Designing a small helical binder against a DUF7793 domain

The site on this DUF7793 domain-containing protein from Sporocytophaga posed a mixed chemical problem. One helix exposed methionines and leucines that a binder could bury, but around them lay charged side chains and backbone groups that need polar partners once water is displaced. All structures and binding effects here are model predictions, and experiments might disagree.

The target sequence was: MEIIFEDQHIQLWFEDEILHAHYKSDAIITLSVAKEILKNRLELQKGKTFPAIVTLPHELRVFKPQAWRFFSEDGYEGLSKIAIVTNSDMKRSLANMYFVLNPPAKPTRLFTNNTNAKQWILNG

The starting binder, of 87 residues, was: DDDDDYDYDYDYSKSRVDRFISSLDNLAKLADKKGFKGKDEVKKLLKKMRSKFLEAAKMGDEDDYADLADDYFDKLEEIFDNVKDDD

Here is the predicted structure of the unmutated complex.
């Protein structure tokens, strides 16, 4: 793993043509933070589109509803599909419920581990 | 794998209404099973969401409900975060 961007909310890196986004356990993701994350991510992508693996920490971080909505619409720019990894059953169930109301603009699935997420990214 | 997560058992023949109601029921069952502090408040919120969603669905207003539901999602996330007794 070679981290190419890090701030107080997130680590970003590329590995095997996959964009990795690891949210930090003490991050609070507001709309303004989400917009900054998108800006930085797109600059790093240099016009290329990638599938993404997004890791949410076991210890919850708060995604404000406006940030969730932003990521489900404008925040998909530059991404071909998104695997979200979290080992919290409650958080995963809540995210599933959210996505029924707010269908993601790109193929999006939830996983409990990176191995299954990567398999879906590569095979699906 | 029979862990009953939502990723492969998704039934594309079900309506959005049925899928949302199922997701509410699944989260409520999970909250009961886990037994964490704050689960009763979670169940009360889910009951309100269910009632308000069904009312909106009768009027064909499911998309308008999504904006209304933001406050419910925010409260649910706050409960899950503040307790920090996740198994």
């Amino acid at each position: 793993m070679e981290i190419i961007f890090e701030d107080q909310h997130i680590q970003l890196w590329f590995e095997d043509e996959i964009l990795h986004a690891h949210y930090k356990s003490d991050a609070i993701i507001t709309l303004s933070v989400a917009k900054e994350i998108l800006k930085n991510r797109l600059e790093l992508q240099k016009g290329k589109t990638f599938p993404a693996i997004v890791t949410l920490p076991h210890e919850l971080r708060v995604f404000k509803p406006q940030a969730w909505r932003f990521f489900s619409e404008d925040g998909y720019e530059g991404l071909s599909k998104i695997a979200i990894v979290t080992n919290s059953d409650m958080k995963r169930s809540l995210a599933n419920m959210y996505f029924v109301l707010n269908p993601p603009a790109k193929p999006t699935r939830l996983f409990t581990n990176n191995t299954n997420a990567k398999q879906w990214i590569l095979n699906g | 794998d029979d862990d009953d997560d939502y990723d492969y058992d998704y039934d594309y023949s079900k309506s959005r209404v049925d899928r949302f109601i199922s997701s509410l029921d699944n989260l409520a069952k999970l909250a009961d099973k886990k037994g964490f502090k704050g689960k009763d408040e979670v169940k009360k919120l889910l009951k309100k969401m269910r009632s308000k969603f069904l009312e909106a669905a009768k009027m064909g207003d499911e998309d308008d409900y999504a904006d209304l539901a933001d406050d419910y999602f925010d409260k649910l996330e706050e409960i899950f975060d503040n307790v920090k007794d996740d198994d």

The binder had three helices and an N-terminal tail rich in aspartate and tyrosine. Its F20, L24, L27, F73 and F80 lay along the target's M90, L94, M97 and L101, while acidic residues on its third helix reached target residues between R61 and R69. Each trial changed the current lead, initially this design, and was compared with it.

In trial 1, predicted binding given Y6F+D85K stayed about level. The binder's tail residue Y6 had rested against target N96, and without its hydroxyl it only brushed N96 and L110. Position 85 held no lasting contact with either charge. Binder D74 also lost its salt bridge to target K64, at no evident net cost. The starting design remained the current lead.

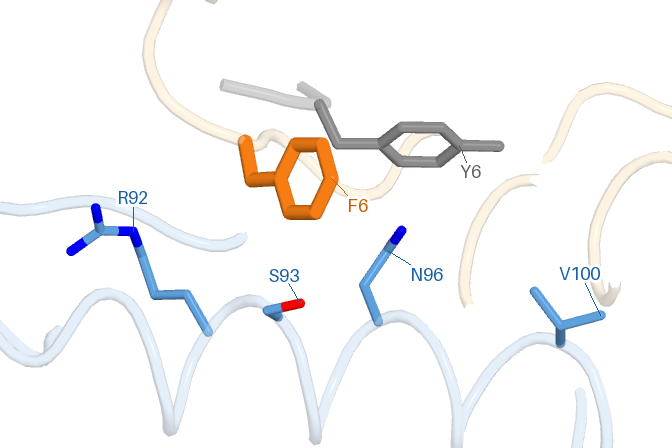
Y6F near target R92, S93, N96 and V100, with the old side chain gray, the new one orange and target residues blue. The close-ups each come from a single predicted structure, whose polar contacts are dashed; some don't hold up in repeat predictions, and the text doesn't count them.

When D4F+Y6F was introduced in trial 2, the modelled complex was much the same, and neither change was kept. The new tail rings merely grazed the target, F4 at F111 and F6 at N96, R109 and L110. Hydrophobic side chains pay off through burial, and these apparently found little.

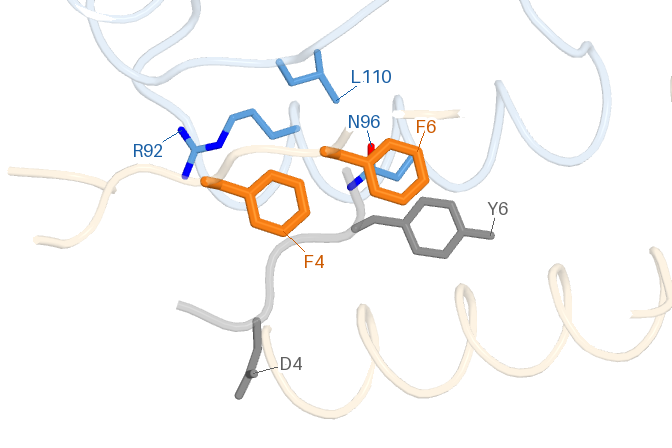
D4F and Y6F near target R92, N96 and L110, with the old binder laid onto the new pose.

With R19V+E77M in place in trial 3, the binder was expected to bind about as before. Valine preserved the first helix's contact with target V100. On the third helix, E77 had hydrogen-bonded to target W68 and the F63 backbone, whereas methionine lay against L60 and W68. Nonpolar contact may have offset the lost bonds, as may new bonds from binder D81 to the target backbone. The current lead stood.

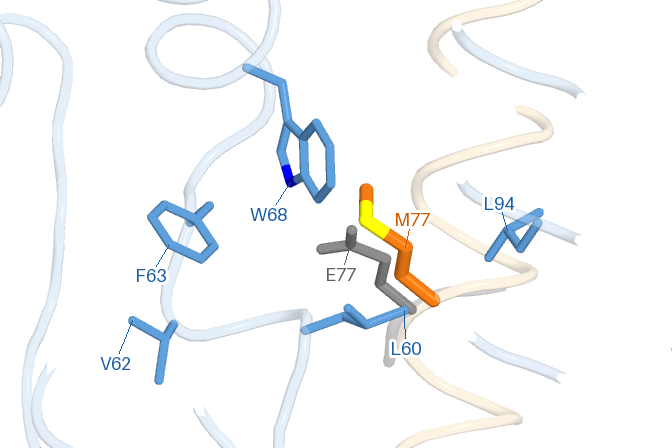
E77M among target L60, V62, F63, W68 and L94.

In trial 4, A31L+A66V+D67E+K84E left computed binding roughly level and was not kept. On the third helix, position 66 traded a backbone hydrogen bond to target R69 for contact with L101, and lengthening D67 lost its salt bridge to R69. The leucine at 31 hardly reached target M90, like the alanine before it, and position 84 stayed unengaged.

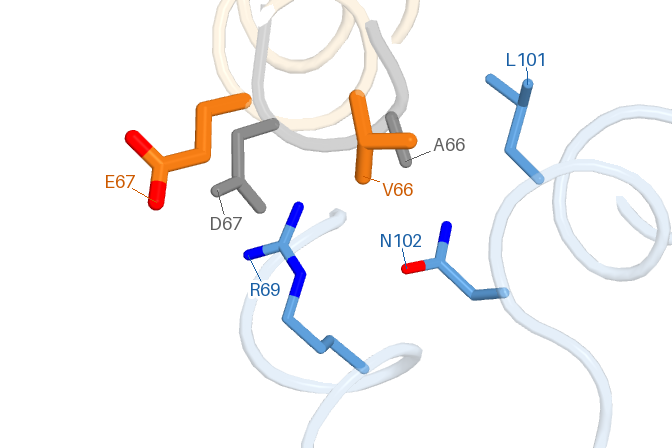
A66V and D67E beside target R69, L101 and N102.

When L24F+L46Q was introduced in trial 5, the predicted complex was about as tight, so the current lead stayed. Both leucines had touched target M97, from the first and second helices. Phenylalanine maintained that contact, glutamine gave it up, and the binder repositioned. The larger ring may have compensated for the missing leucine.

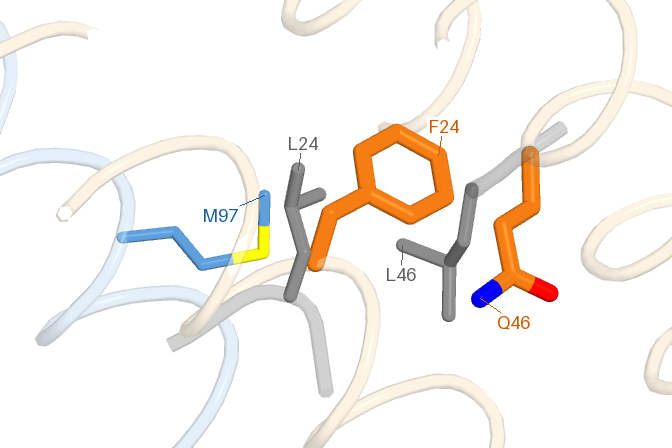
L24F and L46Q around target M97.

With D7E+L76S in trial 6, the binder was predicted to bind far worse and was set aside. Its placement became too uncertain to describe new contacts. Tail residue D7 had only skimmed target R109 and L110, while L76, on the third helix, had covered L94. A small polar serine there is the likelier culprit, though it was not tested alone.

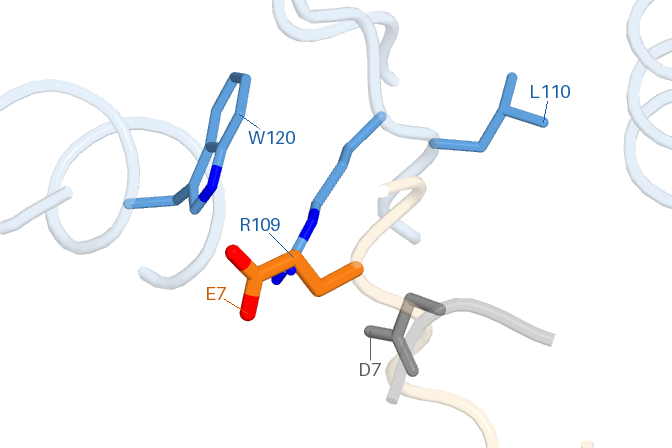
D7E near target R109, L110 and W120, with the variant laid onto the earlier design's pose.

In trial 7, predicted binding given L27F+L30Y+F36M+F80H dropped sharply, and the current lead stood. All the original side chains had touched target M90. On the first helix, F27 extended to target S93 and M97, and Y30 hydrogen-bonded to D89 but left M90. The loop methionine at 36 still touched M90, while the more polar H80, on the third helix, lost L94. Binder F20 and L24 also lost nonpolar contacts, suggesting that the new residues disturbed a close fit.

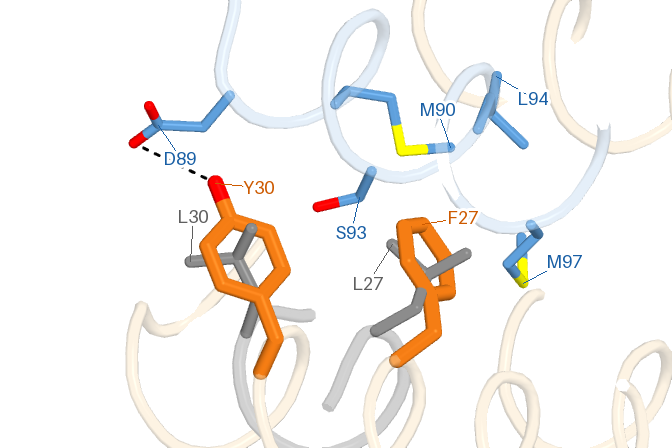
L27F and L30Y facing target D89, M90, S93, L94 and M97.

When A31L+M49I was introduced in trial 8, the modelled complex was much weaker, with no dependable binding arrangement, and the pair was dropped. A31L, at the fringe of target M90, had been tolerated in trial 4, so suspicion fell on position 49 in the second helix. Its flexible methionine had met target M97, and a shorter, branched isoleucine may not have fitted that space.

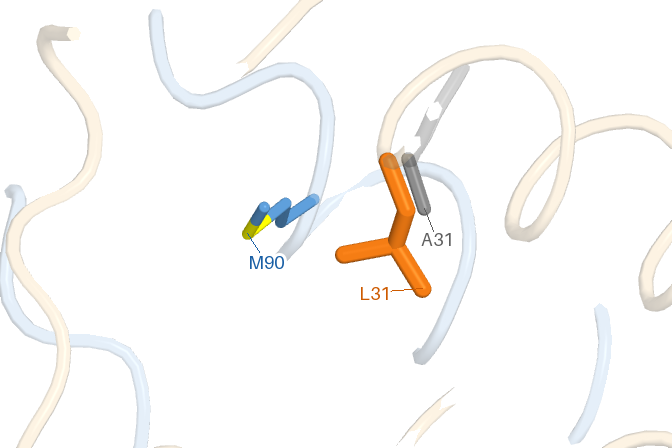
A31L next to target M90.

With L27Y+A69I+L76F+K84N in trial 9, expected binding was far worse, and the current lead stayed. The binder could not be placed reliably. K84 had been unengaged, but L27, A69 and L76 faced target M90, L101 and L94, respectively. Enlarging them together may have crowded the interface.

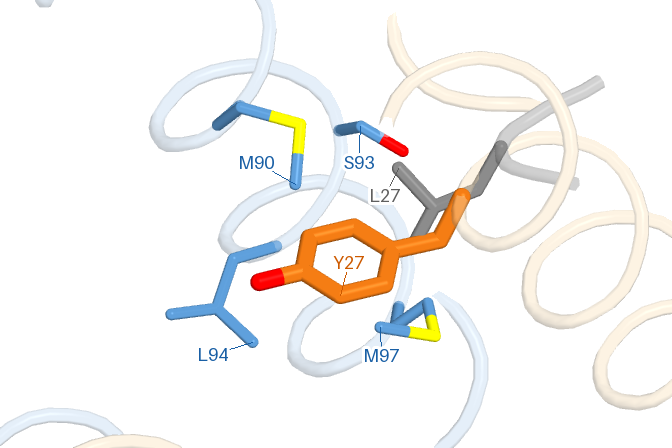
L27Y near target M90, S93, L94 and M97.

In trial 10, predicted binding given D4F+A69S+E78K+F80L rose, and this design became the current lead. On the third helix, A69 had scarcely reached target L101, whereas serine sat against it and hydrogen-bonded to N102, a good match for a spot where nonpolar surface meets an amide. L80 touched target M90 and L94 more lightly than phenylalanine had, and positions 4 and 78 made no lasting contact before or after. The binder also resettled, bringing its Y10 to target N96 and its Y12 to R109 and the L110 backbone. The serine is an appealing explanation, but no change was isolated.

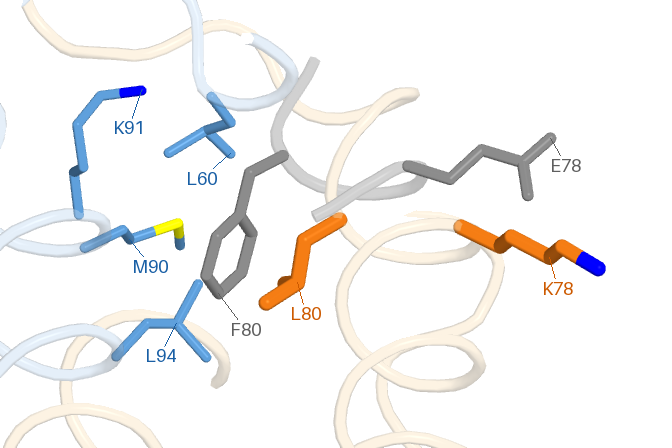
F80L and E78K near target L60, M90, K91 and L94.

When L24I+D85Y was introduced in trial 11, the computed complex was weaker, and neither change was kept. Isoleucine still met target M97. In the C-terminal loop, D85 had by now formed a hydrogen bond to target S88, which tyrosine exchanged for contact with H58 and M90. Either that exchange or isoleucine's poorer suitability for a helix could explain the decline.

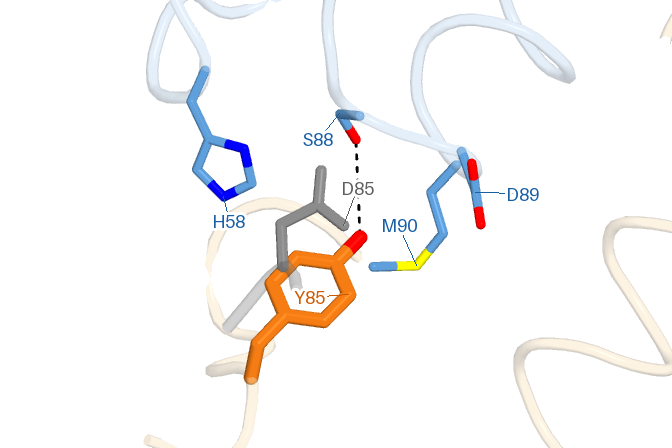
D85Y near target H58, S88, D89 and M90, with the old binder laid onto the new pose.

With N26E+K84E in trial 12, the binder was predicted to bind better and became the current lead. Local contacts did not explain this: position 26, on the first helix, lost its hydrogen bond to target S93, and position 84 remained free. Elsewhere, binder L46 met target M97, E77 met L60, and the D7 backbone bonded to R92. In this design the tail was extensively attached, with Y6 at target R92 and S93, D7 at R92, T112, N113 and N116, and Y8 at N116 and Q119.

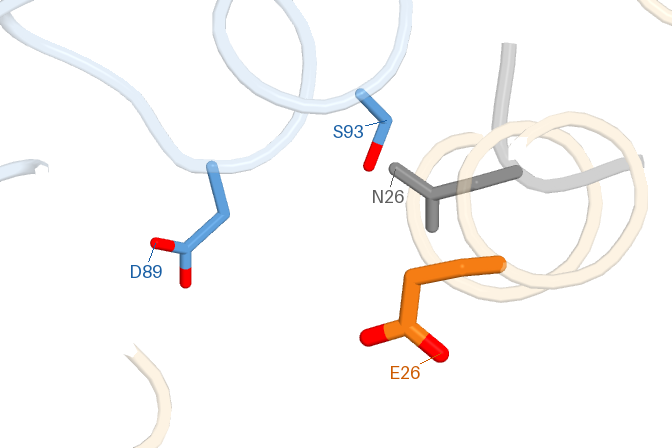
N26E beside target D89 and S93.

In trial 13, predicted binding given Y6F+Y8P+Y12A+A31D fell steeply, and the current lead stood. F6 left target R92 and S93 for F99, V100 and T108. Proline lost Y8's hydrogen bonds to target N116 and Q119, alanine lost Y12's contact with R109, and D31 no longer brushed M90. The binder moved, and its D7 lost bonds to target R92 and T112, suggesting that the tail's contacts depended on one another.

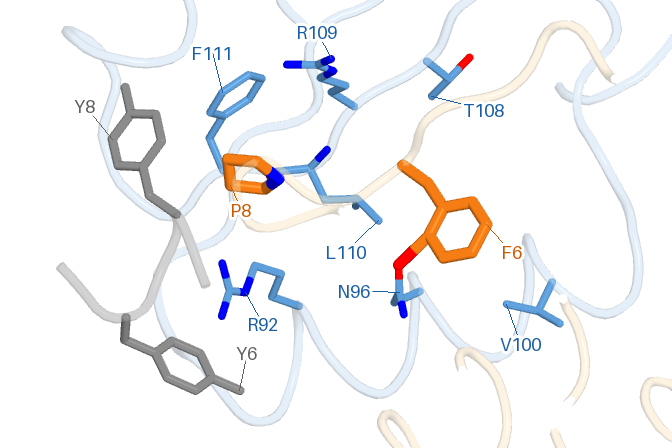
Y6F and Y8P near target R92, N96, V100 and T108 to F111, with the old binder laid onto the new pose.

When R19E+D81Q was introduced in trial 14, the modelled complex was far weaker, and the pair was discarded. E19 still touched target V100, despite the reversed charge. D81, late in the third helix, had hydrogen-bonded to the backbone of target L60 and R61, while glutamine merely leaned on R61. A short carboxylate probably suited that loop better, although the binder also shifted and its tail lost bonds to target R92.

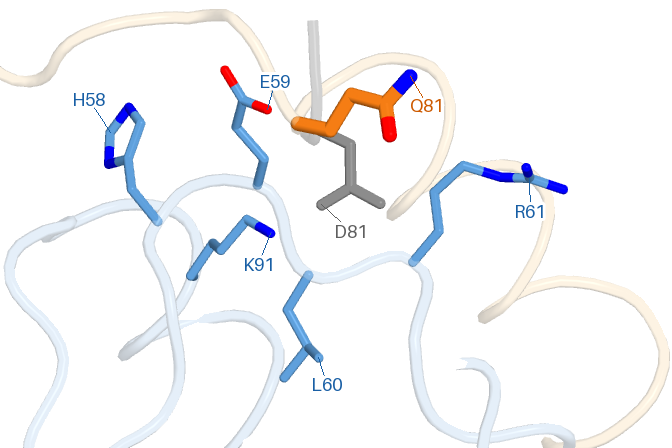
D81Q against target H58, E59, L60, R61 and K91.

With Y6F+L27F in trial 15, expected binding was worse, so the current lead stayed. F27 added target M97 to the leucine's contacts with M90, S93 and L94. However, F6 lacked the hydroxyl available for Y6's bond to S93 and came away from the target. The binder shifted, and its D7 lost the salt bridge to target R92.

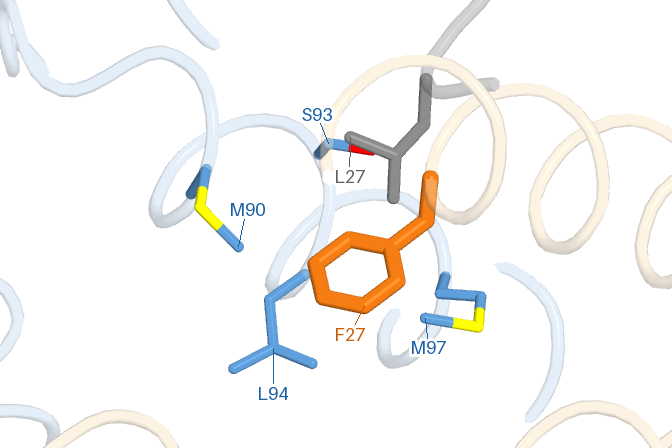
L27F over target M90, S93, L94 and M97.

In trial 16, predicted binding given D7P+L30F+L68F+L76E dropped heavily, leaving no trustworthy arrangement, and the set was rejected. Proline removed the carboxylate and backbone NH from the tail's polar hub. Phenylalanines enlarged the binder's leucines facing target M90 and L101, and glutamate put a charge where L76 had covered L94. Any of these could have contributed.

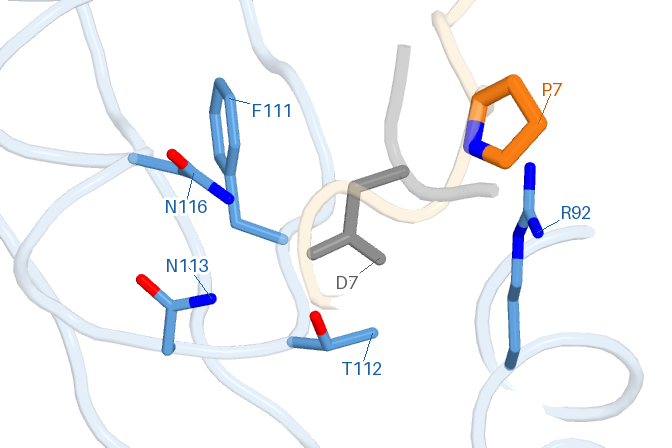
D7P near target R92, F111, T112, N113 and N116.

When Y6F+V42I was introduced in trial 17, the computed complex was much weaker, and the current lead stood. Position 42, in the second helix, had no lasting target contact as either residue, though an internal effect was possible. F6 abandoned target D89, R92 and S93 and only grazed L110, while binder D7 again lost R92. Y6F had seemed harmless in trials 1 and 2, so the hydroxyl probably mattered only once the tail had settled beside S93.

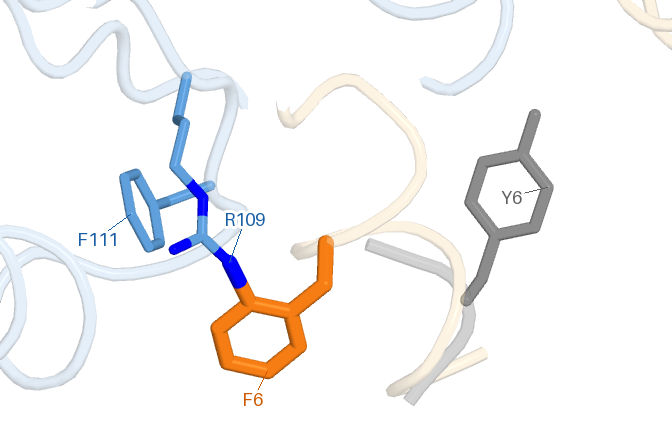
Y6F near target R109 and F111, with the old binder laid onto the new pose.

The best design was that of trial 12, carrying D4F+N26E+A69S+E78K+F80L+K84E. It had a confidently modelled interface and was predicted to bind far better than the start.

Its sequence was: DDDFDYDYDYDYSKSRVDRFISSLDELAKLADKKGFKGKDEVKKLLKKMRSKFLEAAKMGDEDDYADLSDDYFDKLEKILDNVEDDD

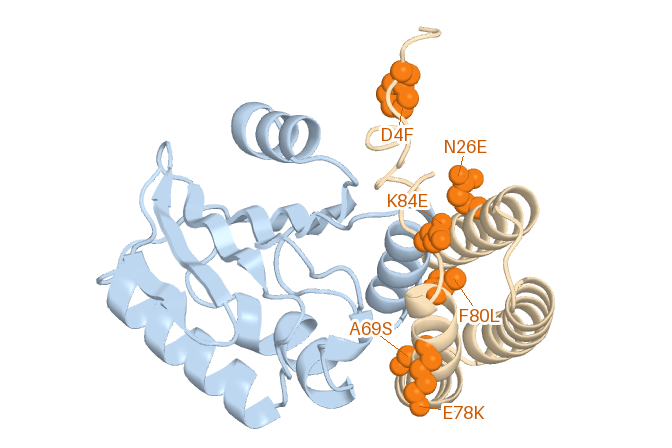
The whole final complex, with the target pale blue, the binder pale orange and side chains differing from the start as orange spheres.

The predictions favor a close-fitting nonpolar face over the target's M90, L94, M97, V100 and L101, supplied by binder F20, L24, L27, L30, F36, M49, F73, L76 and L80. Leucine at 27 and 76 and methionine at 49 look worth keeping, since every variant replacing them fared worse, though always alongside other changes.

Around that face, they favor a small hydrogen-bonding residue at binder position 69 for target N102, and aspartate at 81 for the L60 and R61 backbone. In the tail, they favor tyrosine at 6 for target S93, aspartate at 7 for R92 and T112 to N116, and tyrosine at 8 for N116 and Q119. They argue against prolines or lost hydroxyls in that attached tail, polar side chains over target L94, and several bulky additions to the central face at once.